# Reading a Helical Interface: A Minibinder on a LuxR-Type HTH Domain

The target surface covered here is mostly greasy, with a charged rim. Its center is a late helical stretch of the target, where Leu72, Leu73, Ile77, Ile79, Leu80 and Val83 offer nonpolar side chains and Thr75 and His76 add polar groups. Val9 and Leu10 flank it on one side, and Ala26, Leu27 and Leu30 on another. Glu65, Arg68 and Glu81 supply charge at the edges.

The target is the HTH luxR-type domain-containing protein from Enterobacteriaceae; domains of this family typically bind DNA. The binder is a 71-residue, four-helix minibinder. All structures were computed, and each binding verdict came from a model's scoring of the predicted interface, not from a measurement.

Target sequence: MTKAYNLNVLRNLFPELTKMQIEVSALYSLGCTYEVIADIHHISPNTVRSHLRESTKALNVDGHESLRAVFLLRTHIHILEKVTK

Starting binder sequence: SKEIEKDFKKFFKKLKKLNKEEIKEFIKEVGKFFADALGLDEEELIRITSESAFYKQRKELIKLAKKYLKQ

Computed backbone of the complex, before any changes:
Amino acid sequence: MTKAYNLNVLRNLFPELTKMQIEVSALYSLGCTYEVIADIHHISPNTVRSHLRESTKALNVDGHESLRAVFLLRTHIHILEKVTK
Amino acid sequence: SKEIEKDFKKFFKKLKKLNKEEIKEFIKEVGKFFADALGLDEEELIRITSESAFYKQRKELIKLAKKYLKQ
């Protein structure tokens, strides 16, 4: 299985974000800590925080809670639409 | 802000229409979607999230949506 299939869907859902921003935001939205995200991507927790901050700016939302809300909402609507039609 | 409110209403309106089998399929598809997108096994995804990713994500989404819409 290619790991790019659903990532391309995420890139279409979040044209505002870079690939790394999408991956970090997805893990954060799923409940991963900064430390877990940092370990997965072999970066520092400060770098994770920077990715999240830039993602909030790109999506024009306030704070990481709003980032999580937007990220989860767009993805879940997409998935729900696929399941129902 | 108005766009998020519209999306929130759309999401719950569609969710309410699902029967039990469609809800089960939706839960499976959420896990598959994120595992595939992130290059992780579903088992690994469950492990790196503290509880069922679907239930925790839904509760947090509802809390954040209520907070956002309140403003």

In the starting model, binder helices 1 and 2 supplied most of the nonpolar contacts. Lys10 paired with target Glu81, and Glu60 with target Arg68. Each variant below was built on the running best and compared with it.

## Phe26→Asn with Leu38→Val

These mutations fell in helix 2 and the loop after it. Looking at the pair, the predicted binding verdict was strongly unfavorable. Phe26 had touched target His76, Ile79, Leu80 and Val83; Asn26 kept Leu80 and hydrogen-bonded to His76. Val38 still reached Leu27 but exchanged Ala26 for Glu23. A likely reason is that a small polar side chain filled the greasy site at 26 poorly, though the two mutations were not separated. The starting design remained the running best.

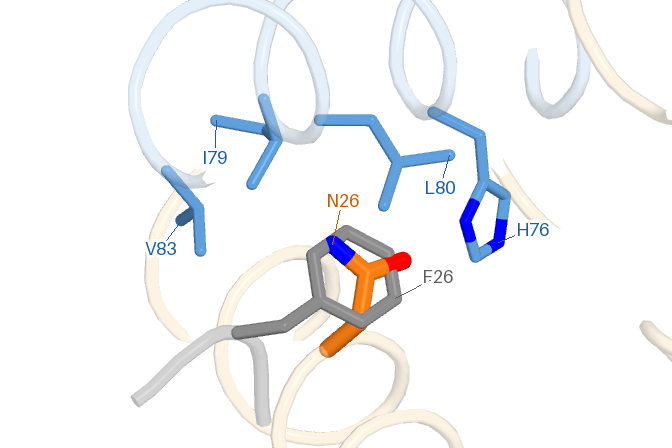
Close-up of Phe26→Asn, with the old side chain in gray, the new one in orange and target residues His76, Ile79, Leu80 and Val83 in blue. Here and below, any dashes link polar atoms that lie close in one sampled model; only those that persist from model to model count as bonds in the text.

## Phe33→Ala with Gln57→Ile

Position 33 lay in helix 2 and position 57 in helix 4. Think of this pair as a clear downgrade to predicted binding. Phe33 had spanned target Asn6, Val9, Leu10, Thr75, His78 and Ile79, while Ala33 met only Ile79. Ile57 held Leu30 and added Leu72 and His76, so helix 4 gained contacts as helix 2 lost them. Alanine was probably too short for this site. The running best did not change.

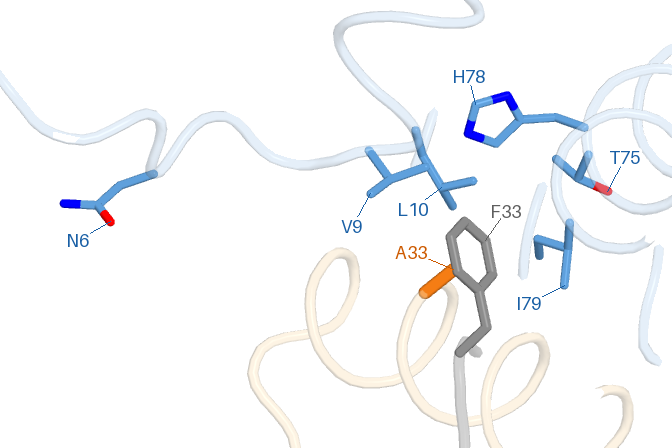
Close-up of Phe33→Ala near target residues Asn6, Val9, Leu10, Thr75, His78 and Ile79.

## Ile4→Met

This single mutation sat near the start of helix 1. Model output for Ile4→Met: essentially unaltered predicted binding to the target. Ile4 had rested against target Val70, and Met4 made no lasting contact. Elsewhere, Asp36 hydrogen-bonded to the backbone of Asn6, while Phe33 lost Thr75. The result suggests that the Val70 contact mattered little by itself. Ile4 stayed in the running best.

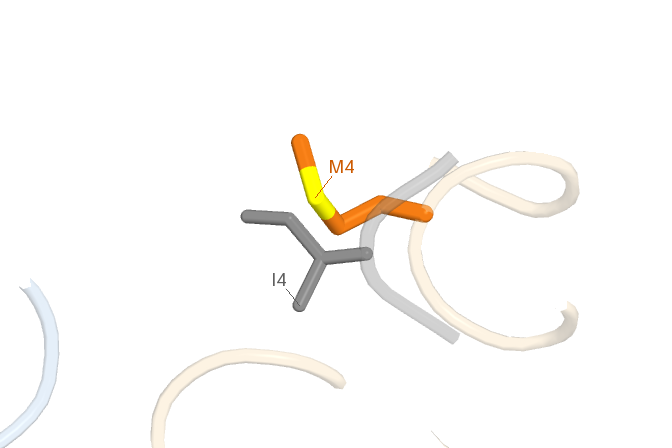
Close-up of Ile4→Met, with the old binder laid onto the new pose and no target residue close enough to be drawn.

## Lys14→Leu with Glu29→Ala

Position 14 was in helix 1 and position 29 in helix 2. Looking at the pair, the predicted binding verdict was favorable. Leu14 met the same target residues as Lys14, Leu80 and Glu81. Glu29 had leaned on Val83; Ala29 made only slight contact with Ile79 and Val83. Placing fewer charges beside nonpolar target side chains may have helped, but which mutation mattered more is unknown. Both were carried forward in a new running best.

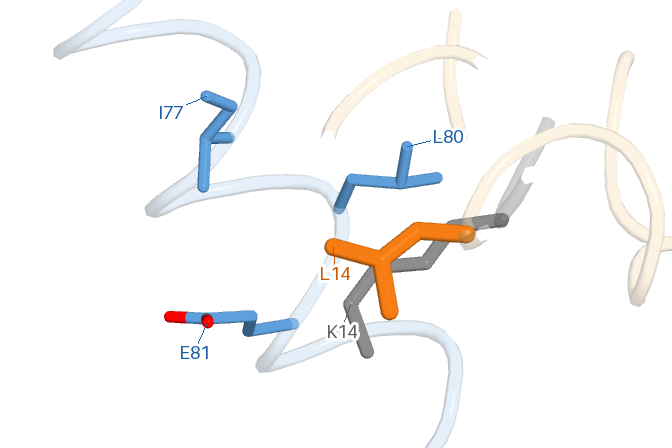
Close-up of Lys14→Leu near target residues Ile77, Leu80 and Glu81.

## Leu15→Tyr with Phe34→Asp

Position 15 was in helix 1 and position 34 in helix 2. Think of this pair as a large downgrade to predicted binding. Tyr15 kept the contact with target Leu80 that Leu15 had made. Phe34 had filled a site formed by Ala26, Leu30, Phe71 and Thr75, and Asp34 retained only Leu30. A charged side chain was probably a poor match for those mainly nonpolar neighbors, although Tyr15 was not tested alone. The running best was kept.

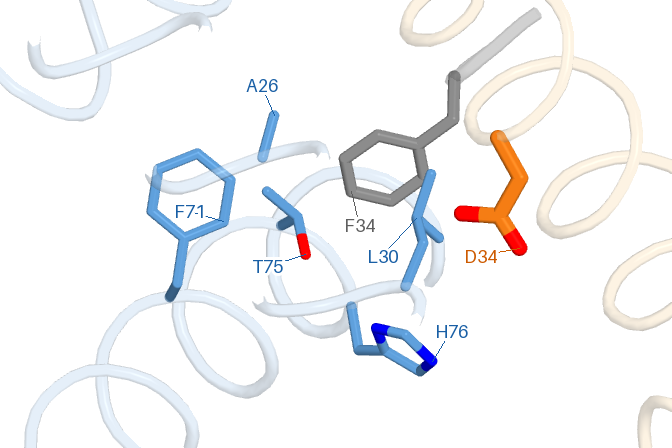
Close-up of Phe34→Asp near target residues Ala26, Leu30, Phe71, Thr75 and His76.

## Val30→Tyr with Leu61→Pro

Position 30 was in helix 2 and position 61 in helix 4. Model output for the pair: severely impaired predicted binding to the target. Yet Tyr30 kept Val30's contacts with His76 and Ile79, added Thr75, and hydrogen-bonded to Thr75 and His76. Pro61 nearly lost Leu61's contact with His76. Proline tends to disrupt helices, which may explain the drop, but this variant alone could not assign blame. Neither mutation was kept.

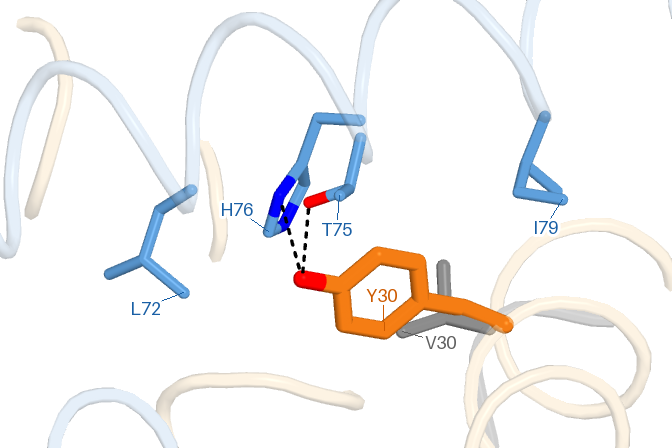
Close-up of Val30→Tyr near target residues Leu72, Thr75, His76 and Ile79.

## Val30→Tyr with Phe33→Leu

Both mutations lay in helix 2. Looking at the pair, the predicted binding verdict was favorable. Tyr30 again touched Thr75, His76 and Ile79 and hydrogen-bonded to the first two. Leu33 kept Val9, Leu10 and Ile79 and gained Thr75, but lost Asn6, including a hydrogen bond from the binder's backbone. Tyrosine's combination of aromatic surface and polar group plausibly suited this mixed patch. Both mutations entered the new running best, with their separate effects unresolved.

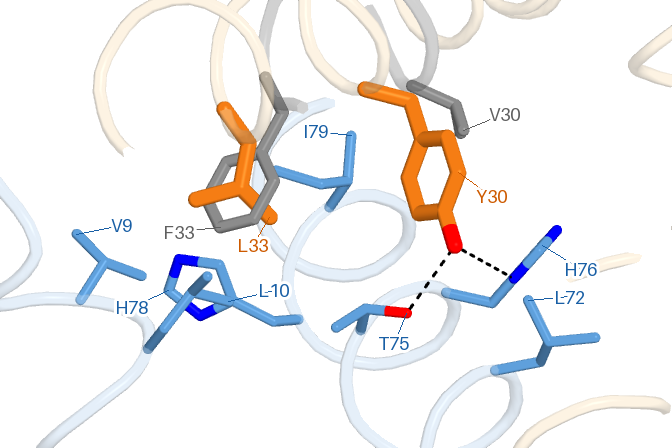
Close-up of Val30→Tyr and Phe33→Leu near target residues Val9, Leu10, Leu72, Thr75, His76, His78 and Ile79.

## Glu25→Arg with Phe26→Leu

These neighbors sat in helix 2. Think of this pair as a large downgrade to predicted binding. Glu25 had touched target Val83, and Arg25 made no lasting contact. Leu26 held Ile79 and Leu80 but lost His76. Leucine's smaller, non-aromatic side chain may have covered the site less well, though Arg25 could equally have contributed. The running best retained Glu25 and Phe26.

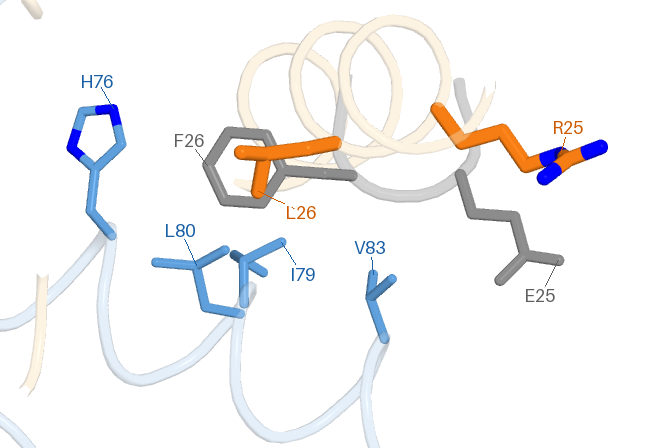
Close-up of Glu25→Arg and Phe26→Leu near target residues His76, Ile79, Leu80 and Val83.

## Ile48→Arg

This mutation was in helix 3. Model output for Ile48→Arg: impaired predicted binding to the target. Ile48 had rested on target Leu30, and Arg48 found no lasting partner. The salt bridge between binder Lys67 and target Glu65 also disappeared. The simplest inference is that a nonpolar contact was given up with nothing gained in return. Ile48 stayed.

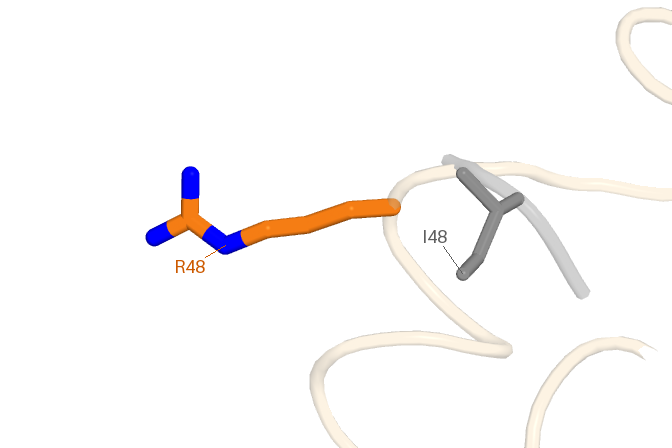
Close-up of Ile48→Arg, with the old binder laid onto the new pose and no target residue close enough to be drawn.

## Phe11→Ala

Position 11 lay in the middle of helix 1. Looking at Phe11→Ala, the predicted binding verdict was unfavorable. Phe11 had touched target Leu73, His76, Ile77 and Leu80; Ala11 reached only Ile77. Leu14 also lost Glu81. Because this mutation stood alone, the loss can be tied to it, probably through the missing bulk. Phe11 remained in the running best.

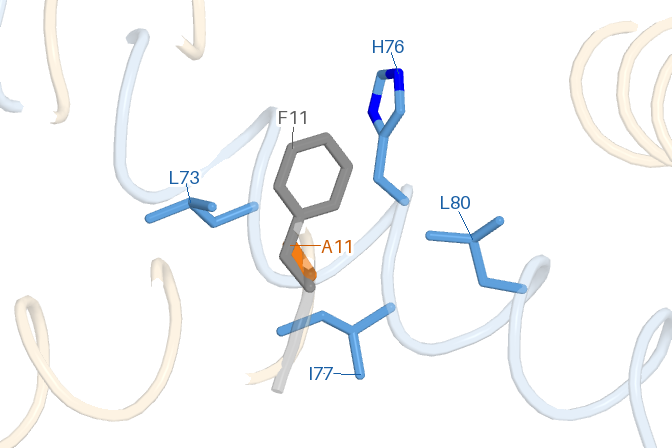
Close-up of Phe11→Ala near target residues Leu73, His76, Ile77 and Leu80.

## Asp7→Leu with Phe8→Leu

These were adjacent positions in helix 1. Think of the pair as a neutral edit for predicted binding. Leu7 met the same target residues as Asp7, Leu73 and Ile77, and Leu8 kept Phe8's contact with Leu73. Nearby, Glu3 formed a salt bridge with Arg74 and Ile4 touched Ser66. The contacts did not explain why these additions brought no gain. The running best kept Asp7 and Phe8.

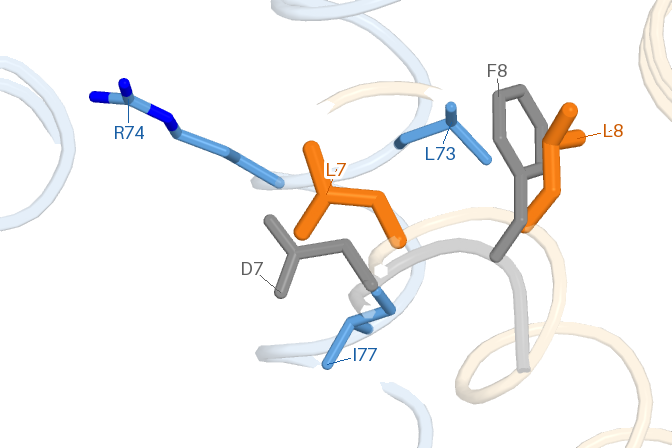
Close-up of Asp7→Leu and Phe8→Leu near target residues Leu73, Arg74 and Ile77.

## Phe34→Gln with Leu40→Met

Position 34 was in helix 2 and position 40 in the following loop. Model output for the pair: severely impaired predicted binding to the target. Gln34 kept Leu30 but lost Ala26, Phe71 and Thr75. Residue 40 made only marginal contact before and after. Gln34 is uncharged, so polarity itself, not just charge, may have been unwelcome here. Neither mutation was adopted.

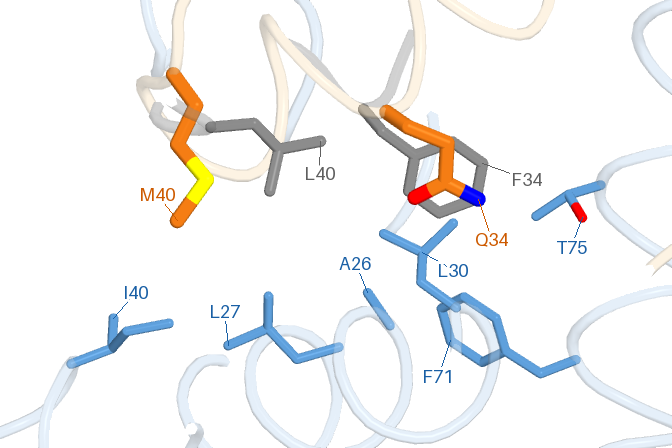
Close-up of Phe34→Gln and Leu40→Met near target residues Ala26, Leu27, Leu30, Ile40, Phe71 and Thr75.

## Phe11→Asn with Phe26→Tyr

These mutations were in helices 1 and 2. Looking at the pair, the predicted binding verdict was strongly unfavorable. Asn11 kept Leu73 and Ile77 but lost His76 and Leu80. Tyr26 preserved all of Phe26's contacts and added a hydrogen bond to His76, while Tyr30 lost its own bond to that residue. Asn11's small, polar side chain was a plausible weak point, but Tyr26 could not be cleared. The running best stood.

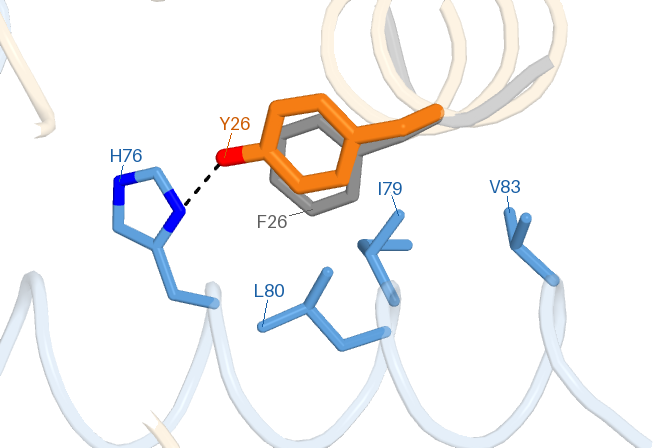
Close-up of Phe26→Tyr near target residues His76, Ile79, Leu80 and Val83.

## Gly39→Met

This mutation was in the loop between helices 2 and 3. Think of Gly39→Met as an upgrade to predicted binding. Gly39 had only grazed target Lys3 and Tyr5, whereas Met39 made firm contact with Tyr5 and Ile40. Phe34 also gained Leu10, and Ala35's backbone hydrogen-bonded to Lys3. The added nonpolar side chain probably covered surface that glycine left open. Met39 joined the new running best.

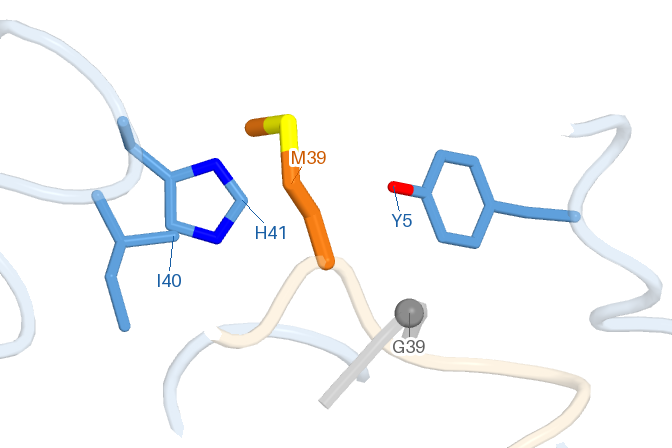
Close-up of Gly39→Met near target residues Tyr5, Ile40 and His41.

## Ile48→Arg with Phe54→Ile

Position 48 was in helix 3 and position 54 in helix 4. Model output for the pair: improved predicted binding to the target. This time Arg48 touched Leu30 and Cys32, and its side chain hydrogen-bonded to the backbone of Leu30 and Gly31. Ile54 made slight contact with His76, where Phe54 had made none. Arginine's polar group may have paid off once it found partners. Met39 was now present too, so the contrast with Arg48 alone had more than one possible source. Both mutations were carried forward.

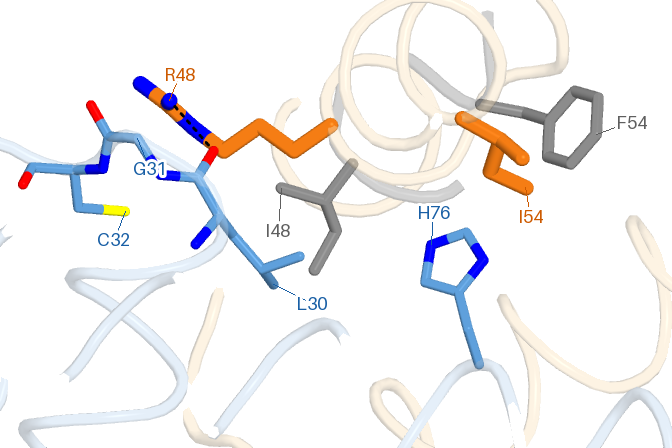
Close-up of Ile48→Arg and Phe54→Ile near target residues Leu30, Gly31, Cys32 and His76.

## Glu3→Gln with Tyr30→Ala

Position 3 was at the start of helix 1 and position 30 in helix 2. Looking at the pair, the predicted binding verdict was strongly unfavorable. Glu3 had formed a salt bridge with target Arg74, despite the like charge of nearby Glu16; Gln3 made no lasting contact. Ala30 kept His76 but lost Thr75, with its hydrogen bond, and Ile79. Losing both a charge pair and aromatic bulk probably hurt, in unknown proportions. The running best was unchanged.

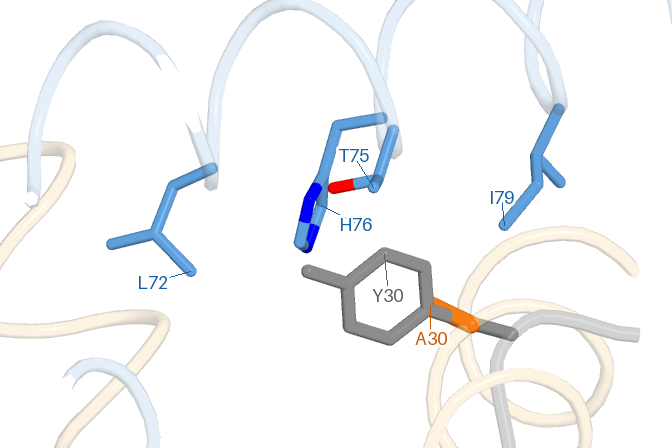
Close-up of Tyr30→Ala near target residues Leu72, Thr75, His76 and Ile79.

## The final design

The best design overall was the variant that added Arg48 and Ile54. It also carried Leu14, Ala29, Tyr30, Leu33 and Met39, and its predicted binding was far better than the start's.

Final binder sequence: SKEIEKDFKKFFKLLKKLNKEEIKEFIKAYGKLFADALMLDEEELIRRTSESAIYKQRKELIKLAKKYLKQ

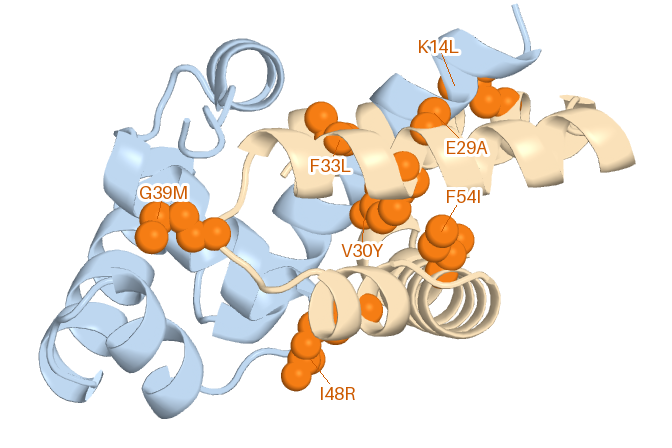
The whole final complex, with the target in pale blue, the binder in pale orange and side chains that differ from the start as orange spheres.

## What this target wanted from a binder

The predictions favored a broad nonpolar face on binder helices 1 and 2. Position 11 called for phenylalanine: alanine alone was worse, and asparagine failed in a pair. Phenylalanine was also the best choice seen at 26 and 34. Every replacement there came with a second mutation, so those lessons are less certain, but Asp34 and Gln34 both lost most of their site.

Position 33 appeared to need nonpolar bulk, with leucine acceptable and alanine doubtful. Tyrosine looked well suited to position 30, beside Thr75, His76 and Ile79, as part of one improved pair. Leucine at 14 likewise belonged to an improved pair. Methionine at 39 had the clearest support, having improved the prediction alone.

Arginine at 48 depended on context: it was favored only when it reached the target's backbone. At the rim, the pairings of Lys10 with Glu81 and Glu60 with Arg68 persisted but were never tested by mutation. The predictions advised against shrinking Phe11 and, more tentatively, against polar side chains at 34 and proline within helix 4.